Redesigning an antibody against a Cro/Cl family transcriptional regulator

The target is a Cro/Cl family transcriptional regulator. Its site spans helices and loops, mixing charged and hydrophobic side chains.

Target sequence: MRNNLKYYRELRGLTTRELAKRSRVSQAHIVFIEQEKRAPTIPIARRIAKALDCELDEIFPEEYEHLKI

Starting antibody Fv: VH: EVQLVESGGGLVQPGGSLRLSCAASGFDFDTEQWNWVRQAPGKGLEWVANILASGSSTYYVDSVRGRFTISRDNAKNSLYLQMNSLRAEDTAVYYCARRERGSGRYYSLPLAYWGQGTLVTVSS VL: DIQMTQSPSTLSASVGDRVTITCRASQSVGKRYAWYQQKPRKAPKLLIYKASQLASGVPSRFSGSGSGTEFTLTISSLQPDDFATYYCQQILIPEWTFGGGTKVEIK

Backbone model:
Amino acid sequence: MRNNLKYYRELRGLTTRELAKRSRVSQAHIVFIEQEKRAPTIPIARRIAKALDCELDEIFPEEYEHLKI
Amino acid sequence: EVQLVESGGGLVQPGGSLRLSCAASGFDFDTEQWNWVRQAPGKGLEWVANILASGSSTYYVDSVRGRFTISRDNAKNSLYLQMNSLRAEDTAVYYCARRERGSGRYYSLPLAYWGQGTLVTVSS
Amino acid sequence: DIQMTQSPSTLSASVGDRVTITCRASQSVGKRYAWYQQKPRKAPKLLIYKASQLASGVPSRFSGSGSGTEFTLTISSLQPDDFATYYCQQILIPEWTFGGGTKVEIK
């Protein structure tokens, strides 16, 4: 799953640990998403986008039906 | 008023080095993202490099990676492009450019402010 | 990175014509693209971003449409000031790629 999470996290000046705290998603999970090793569920993707104050399609530009549940 | 002024262009031989500068005035330099964009004579625009306001993260087009270094000096309100191992295909007008200011929730922002450009010619 | 393919490369038109310029991205950028105008020996000028938002001072005859991988810039009634080269750019992620440009020339 291609995504832009690392770029938009760095744009906000957050470490993976800081994003984990704000999104209530584990740091390990955020790292796996950035490495494109895991696709987030829709609820997790929404929490990440909210924590970054970004639109979901900035981080995950592909259609949501391609995201793993 | 926002002003961006590039300098440091000139004629250089292949394999040589050159340092471009962009002096910024009329806004807070520390909080903005900065870019270099180039245009070869008679050709289109090519994005070259970006430096983020946060954490000094940098991005480069593949053709210059490892040869060019973007940097900033917040005390001098200045942006730099160190160009090493120059090639004939690096010949271009180089523009510094700043993204439009964000409005909270939208951060995919275009290049709203541009300098006049400085010409770099790489030729024997 | 995301490749941007722009067409046509050159377009001949008369004052008053409706002009349409197309840009295609190799991957979806959603609405995260911009259009620029450039006149000879001048820096580019921002026209449109986020699909259809006009930059400050841009005339309403300019409009943008499209999302995902295909986008158009339309000039509804071409004016003498509009003879220029137009570029699209994806503004979503590095490498923030430009299209190849479209030169709009007087017929």

Antibody residues carry HC (heavy chain) or LC (light chain), numbered sequentially along each; residues without a prefix are the target's. Every structure and outcome here comes from computation, not measurement. Each round modifies the parent, the best design so far.

Is LC S28→L, replacing a CDR-L1 serine that grazes P61, deleterious to binding? No, it is predicted to be advantageous, and it becomes the parent. The leucine rests against P61, E62 and E65, probably covering surface that serine is too short to reach.

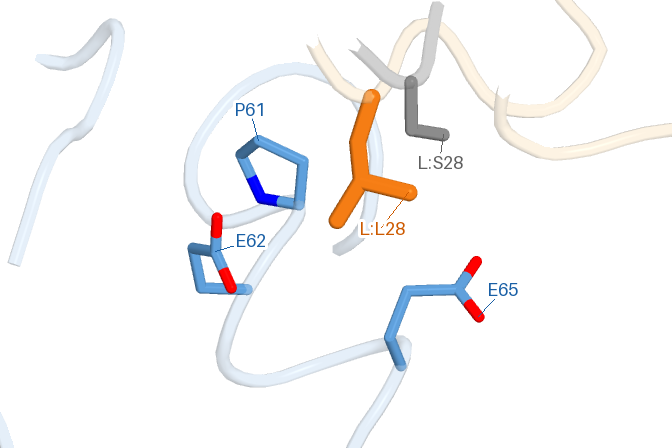
LC S28→L beside P61, E62 and E65, with the old side chain gray, the new one orange and target residues blue. These views use one predicted model apiece and draw its polar contacts as dashes; the description keeps to bonds found in a majority of the models.

Consider HC Y106→R/Y107→R in CDR-H3, where the first tyrosine has no lasting contact and the second brushes D53, C54 and E58. Does this raise, lower or preserve binding? It lowers predicted binding, so the parent stays. HC R106 forms a salt bridge with E55, but HC R107 lies against L11 and R12, where repulsion between arginines may outweigh that gain.

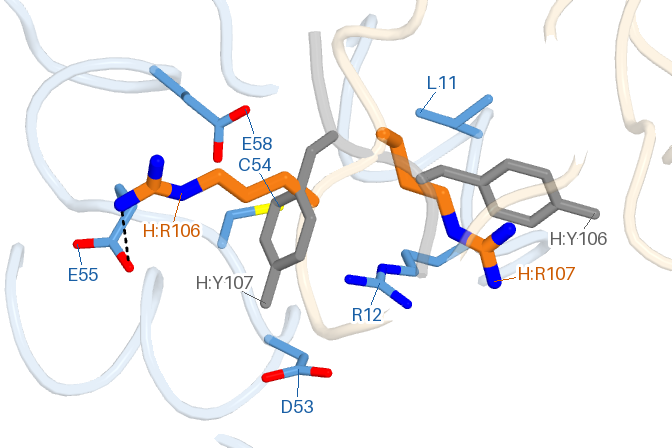
HC Y106→R/Y107→R with L11, R12, E55 and E58.

Does HC Q33→W, at a CDR-H1 glutamine that skims L11, cost us anything? Yes, modelled binding drops, and the replacement is discarded. Tryptophan finds no stable partner on the target; the contacts say little more about why.

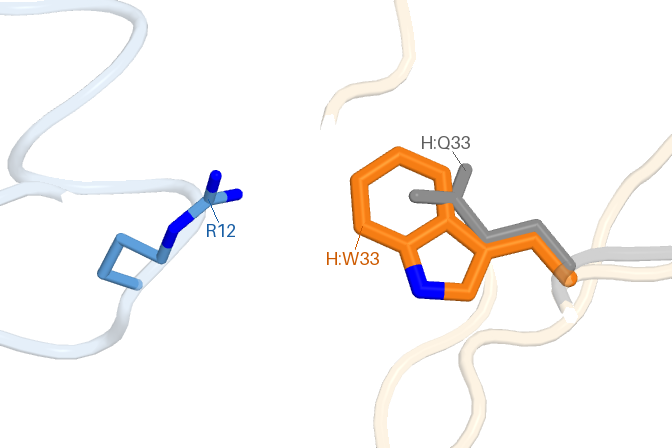
HC Q33→W near R12, with the old binder overlaid on the new pose.

In CDR-L3, LC L92 touches Y8 and E58 and hydrogen-bonds to Y8 through its backbone, while LC P94 meets Y7. Does LC L92→Y/P94→K damage binding? It does; predicted binding suffers greatly, and the parent stands. The variant cannot be placed reliably. A bulky ring or the loss of proline's rigidity might disturb the loop.

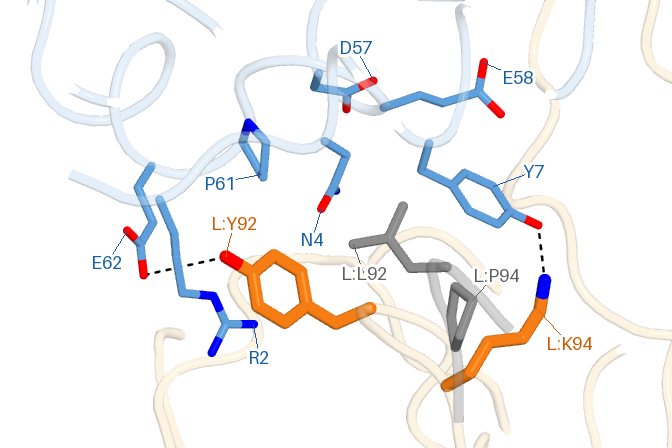
LC L92→Y/P94→K with target residues including Y7, E58 and P61.

HC S108 hydrogen-bonds to E58 through backbone and side chain, and LC R32 forms salt bridges with E55, D57 and E58. Does HC S108→V/LC R32→F leave binding intact? No, it impairs computed binding and is dropped. The new geometry is uncertain, but taking two polar partners from an acidic patch is a plausible cause.

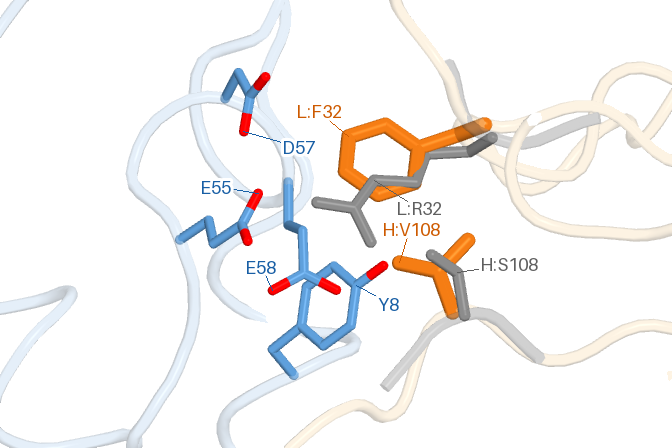
HC S108→V/LC R32→F with Y8, E55, D57 and E58.

Is HC R105→S/S108→N deleterious, given that the arginine pairs with D53 and the serine with E58? Yes, severely so in the prediction, and we keep the parent. No dependable structure emerges. Lost positive charge, a poorer fit at E58, or both could be responsible.

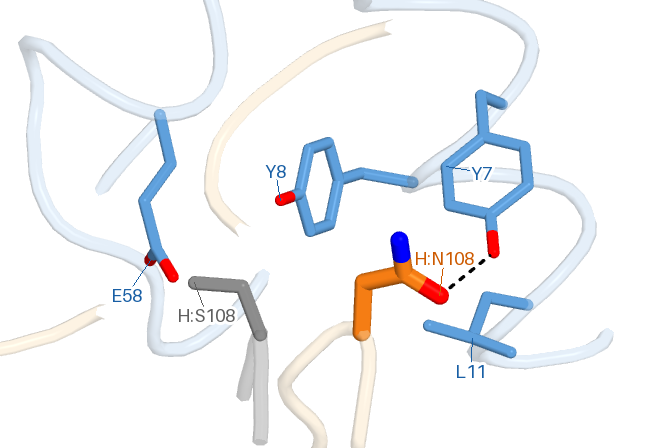
HC S108→N with Y7, Y8, L11 and E58.

Consider HC L52→F/LC L28→Y. The first leucine, in CDR-H2, touches L11; the second touches P61, E62 and E65. Is binding raised, lowered or preserved? Predicted binding is roughly preserved, and the parent is unchanged. Phenylalanine still meets L11, while tyrosine keeps E62 and makes a backbone hydrogen bond to R2, suggesting an even trade.

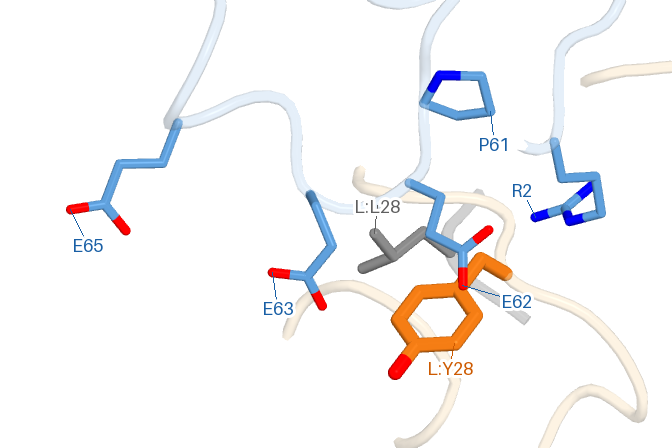
LC L28→Y with R2, P61, E62 and E65.

HC G55 in CDR-H2 has no regular partner, whereas LC R32 bridges to E55, D57 and E58. Does HC G55→S/LC R32→N cost us anything? No, it gains modelled binding, and both replacements enter the parent. Serine just reaches E10, and asparagine hydrogen-bonds to the backbone and side chain of D57. LC K31 gains a salt bridge to D57, though HC R105 loses its own to D53. The compact amide may leave neighbors more room to engage the acids.

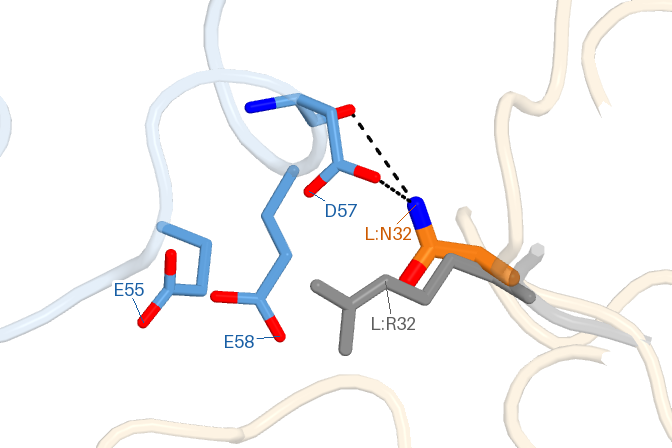
LC R32→N with E55, D57 and E58.

HC G104 makes no persistent contact, and HC Y106 now leans on E55. Does HC G104→R/Y106→R damage binding? It doesn't; predicted binding improves, and the pair is carried forward. HC R104 remains unengaged, but HC R106 forms salt bridges with D57 and E58, as LC K31, LC N32 and LC K50 give up bonds to those acids. This suggests that replacing HC Y107 was the trouble in the second round, although neither round isolates it.

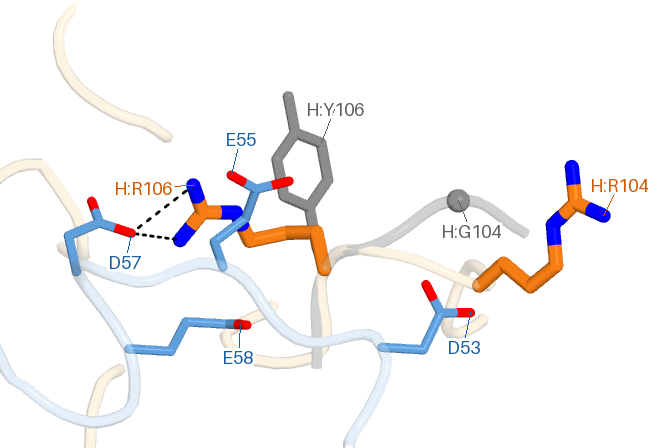
HC G104→R/Y106→R with D53, E55, D57 and E58.

Next to those new salt bridges, HC Y107 now nestles among Y8, L11, R12 and C54, hydrogen-bonding to R12 and, by its backbone, to E58. Does HC R106→L/Y107→D leave binding intact? No, computed binding weakens, and the parent remains. Leucine shifts to L11 and R12, while aspartate sits near E58. Exchanging attraction for repulsion probably hurts.

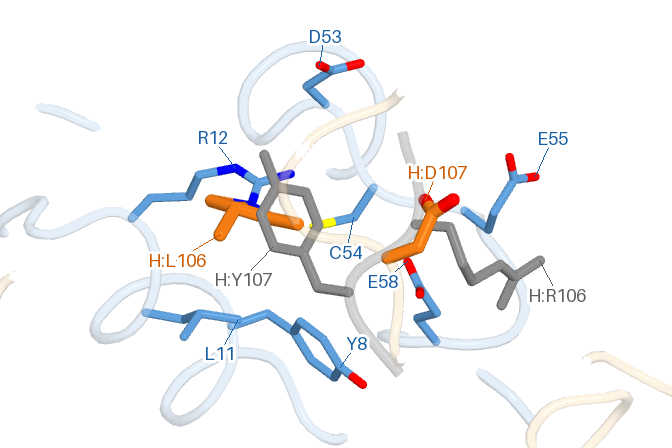
HC R106→L/Y107→D with Y8, L11, R12, E55 and E58.

Is HC S108→K/LC N32→F deleterious, where the serine bonds to E58 and the asparagine to the backbone of D57? Yes, predicted binding falls sharply, and the pair is set aside. Lysine has no settled contact, and phenylalanine lies against E55, D57 and E58. Neither restores the old hydrogen bonds, a likely cause, and CDR-H3 also loses bonds to D57 and R12.

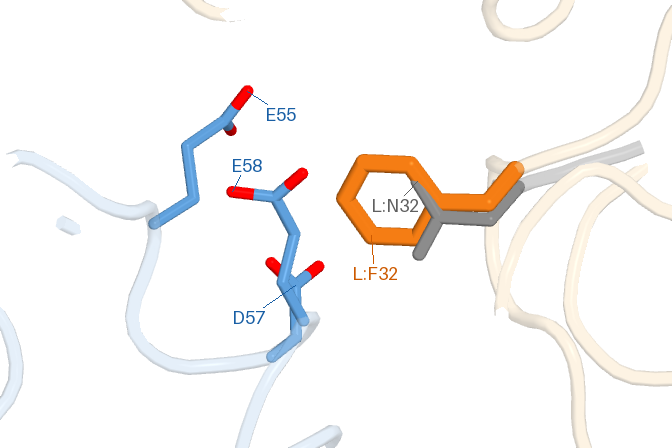
LC N32→F with E55, D57 and E58.

Consider HC R105→A, at an arginine that touches D53 and holds E55 by a salt bridge and a bond between backbones. Does it raise, lower or preserve binding? It lowers modelled binding, so arginine stays. Alanine makes only a backbone hydrogen bond to R12, apparently too little to replace a positive charge beside these acids.

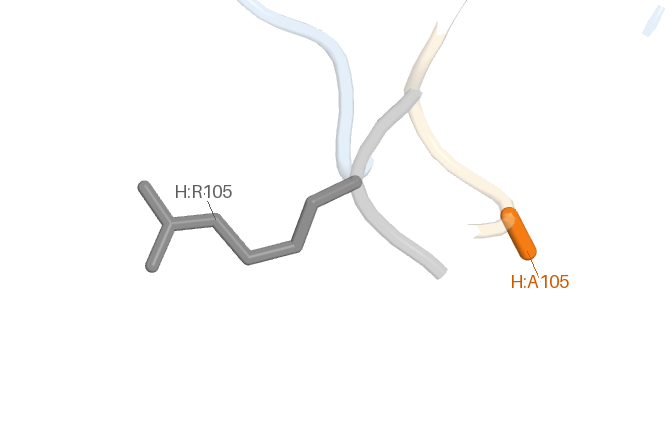
HC R105→A, with the old binder overlaid on the new pose and no target residue near enough to draw.

LC Q27 in CDR-L1 lies against R2 and hydrogen-bonds to it. Does LC Q27→M cost us anything? Yes, a great deal of predicted binding, and glutamine is retained. Methionine, similar in size, still touches R2 but lacks the hydrogen bond, which points to the amide as the important feature.

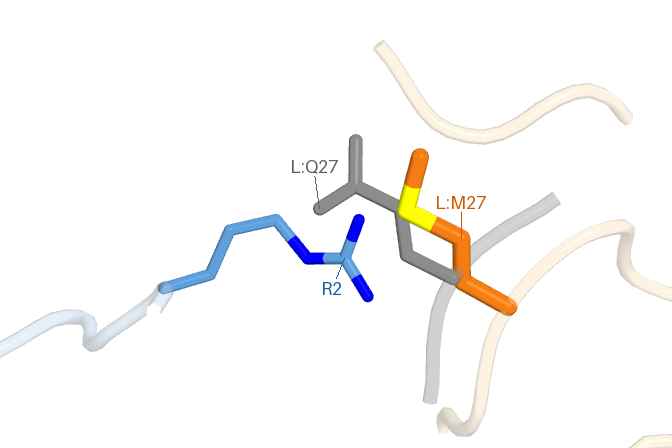
LC Q27→M beside R2.

LC G30 has no consistent contact, while LC L92 meets Y8 and E58. Does LC G30→S/L92→I damage binding? It doesn't; computed binding improves, giving a new parent. Serine hydrogen-bonds to E65, isoleucine keeps the backbone bond to Y8 while fitting against E58 and P61, and LC N32 regains its second bond to D57. Either replacement could supply the benefit.

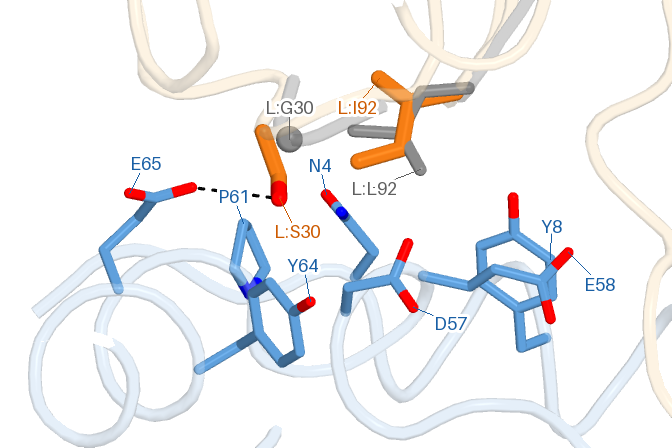
LC G30→S/L92→I with Y8, D57, E58, P61 and E65.

HC R106 pairs with D57 and E58, and LC I93 contacts N4 and Y7. Does HC R106→N/LC I93→N leave binding intact? No, it impairs predicted binding and is not adopted. LC N93 hydrogen-bonds to N4 but leaves Y7, HC N106 disengages, and LC S30 switches from E65 to D57. The new hydrogen bonds seem not to repay the lost salt bridges and packing.

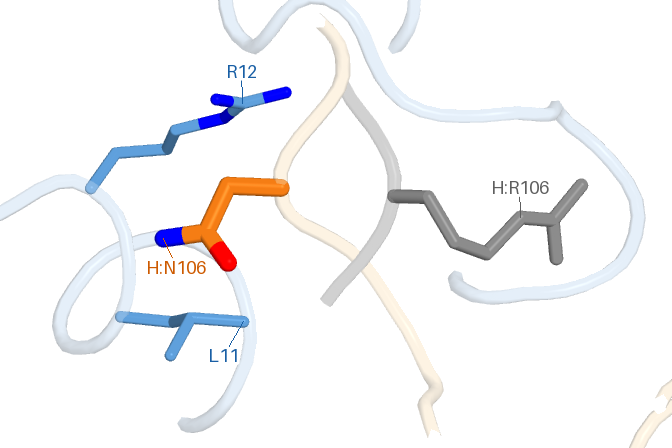
HC R106→N near L11 and R12, with the old binder overlaid on the new pose.

The best design carries HC G55→S/G104→R/Y106→R and LC S28→L/G30→S/R32→N/L92→I. Its interface is modelled with confidence, and it is predicted to bind far better than the start.

Final sequence: VH: EVQLVESGGGLVQPGGSLRLSCAASGFDFDTEQWNWVRQAPGKGLEWVANILASSSSTYYVDSVRGRFTISRDNAKNSLYLQMNSLRAEDTAVYYCARRERGSRRRYSLPLAYWGQGTLVTVSS VL: DIQMTQSPSTLSASVGDRVTITCRASQLVSKNYAWYQQKPRKAPKLLIYKASQLASGVPSRFSGSGSGTEFTLTISSLQPDDFATYYCQQIIIPEWTFGGGTKVEIK

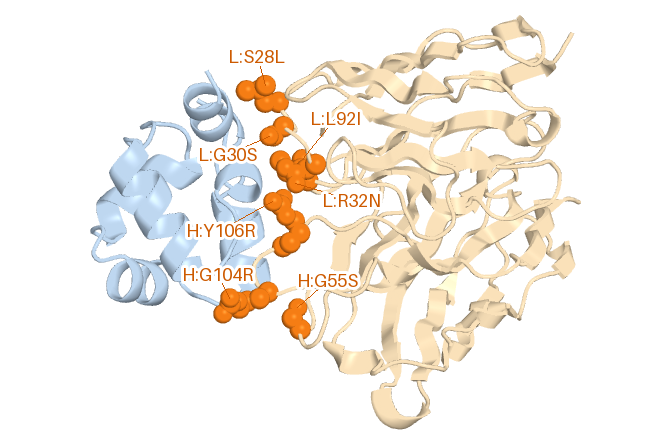
The final complex, with the target pale blue, the antibody pale orange and side chains that differ from the start as orange spheres.

The predictions favor meeting the acidic stretch of D53, E55, D57 and E58 with arginines at HC 105 and HC 106, and with compact hydrogen-bonding side chains at HC 108 (serine) and LC 32 (asparagine). They favor tyrosine at HC 107 against L11 and R12, glutamine at LC 27 for R2, and serine at LC 30 for E65. Nonpolar packing completes the interface: LC L28 and LC I92 at P61, HC L52 at L11, and HC Y59, LC I93, LC P94 and LC W96 around Y7.

They disfavor either charge at HC 107, larger side chains at HC 108, phenylalanine at LC 32, tryptophan at HC 33, tyrosine at LC 92 together with lysine at LC 94, and giving up the LC 27 amide or the two contacting arginines. Only LC 27, LC 28, HC 33 and HC 105 are tested alone, so the other preferences are inferred from paired replacements and modelled contacts.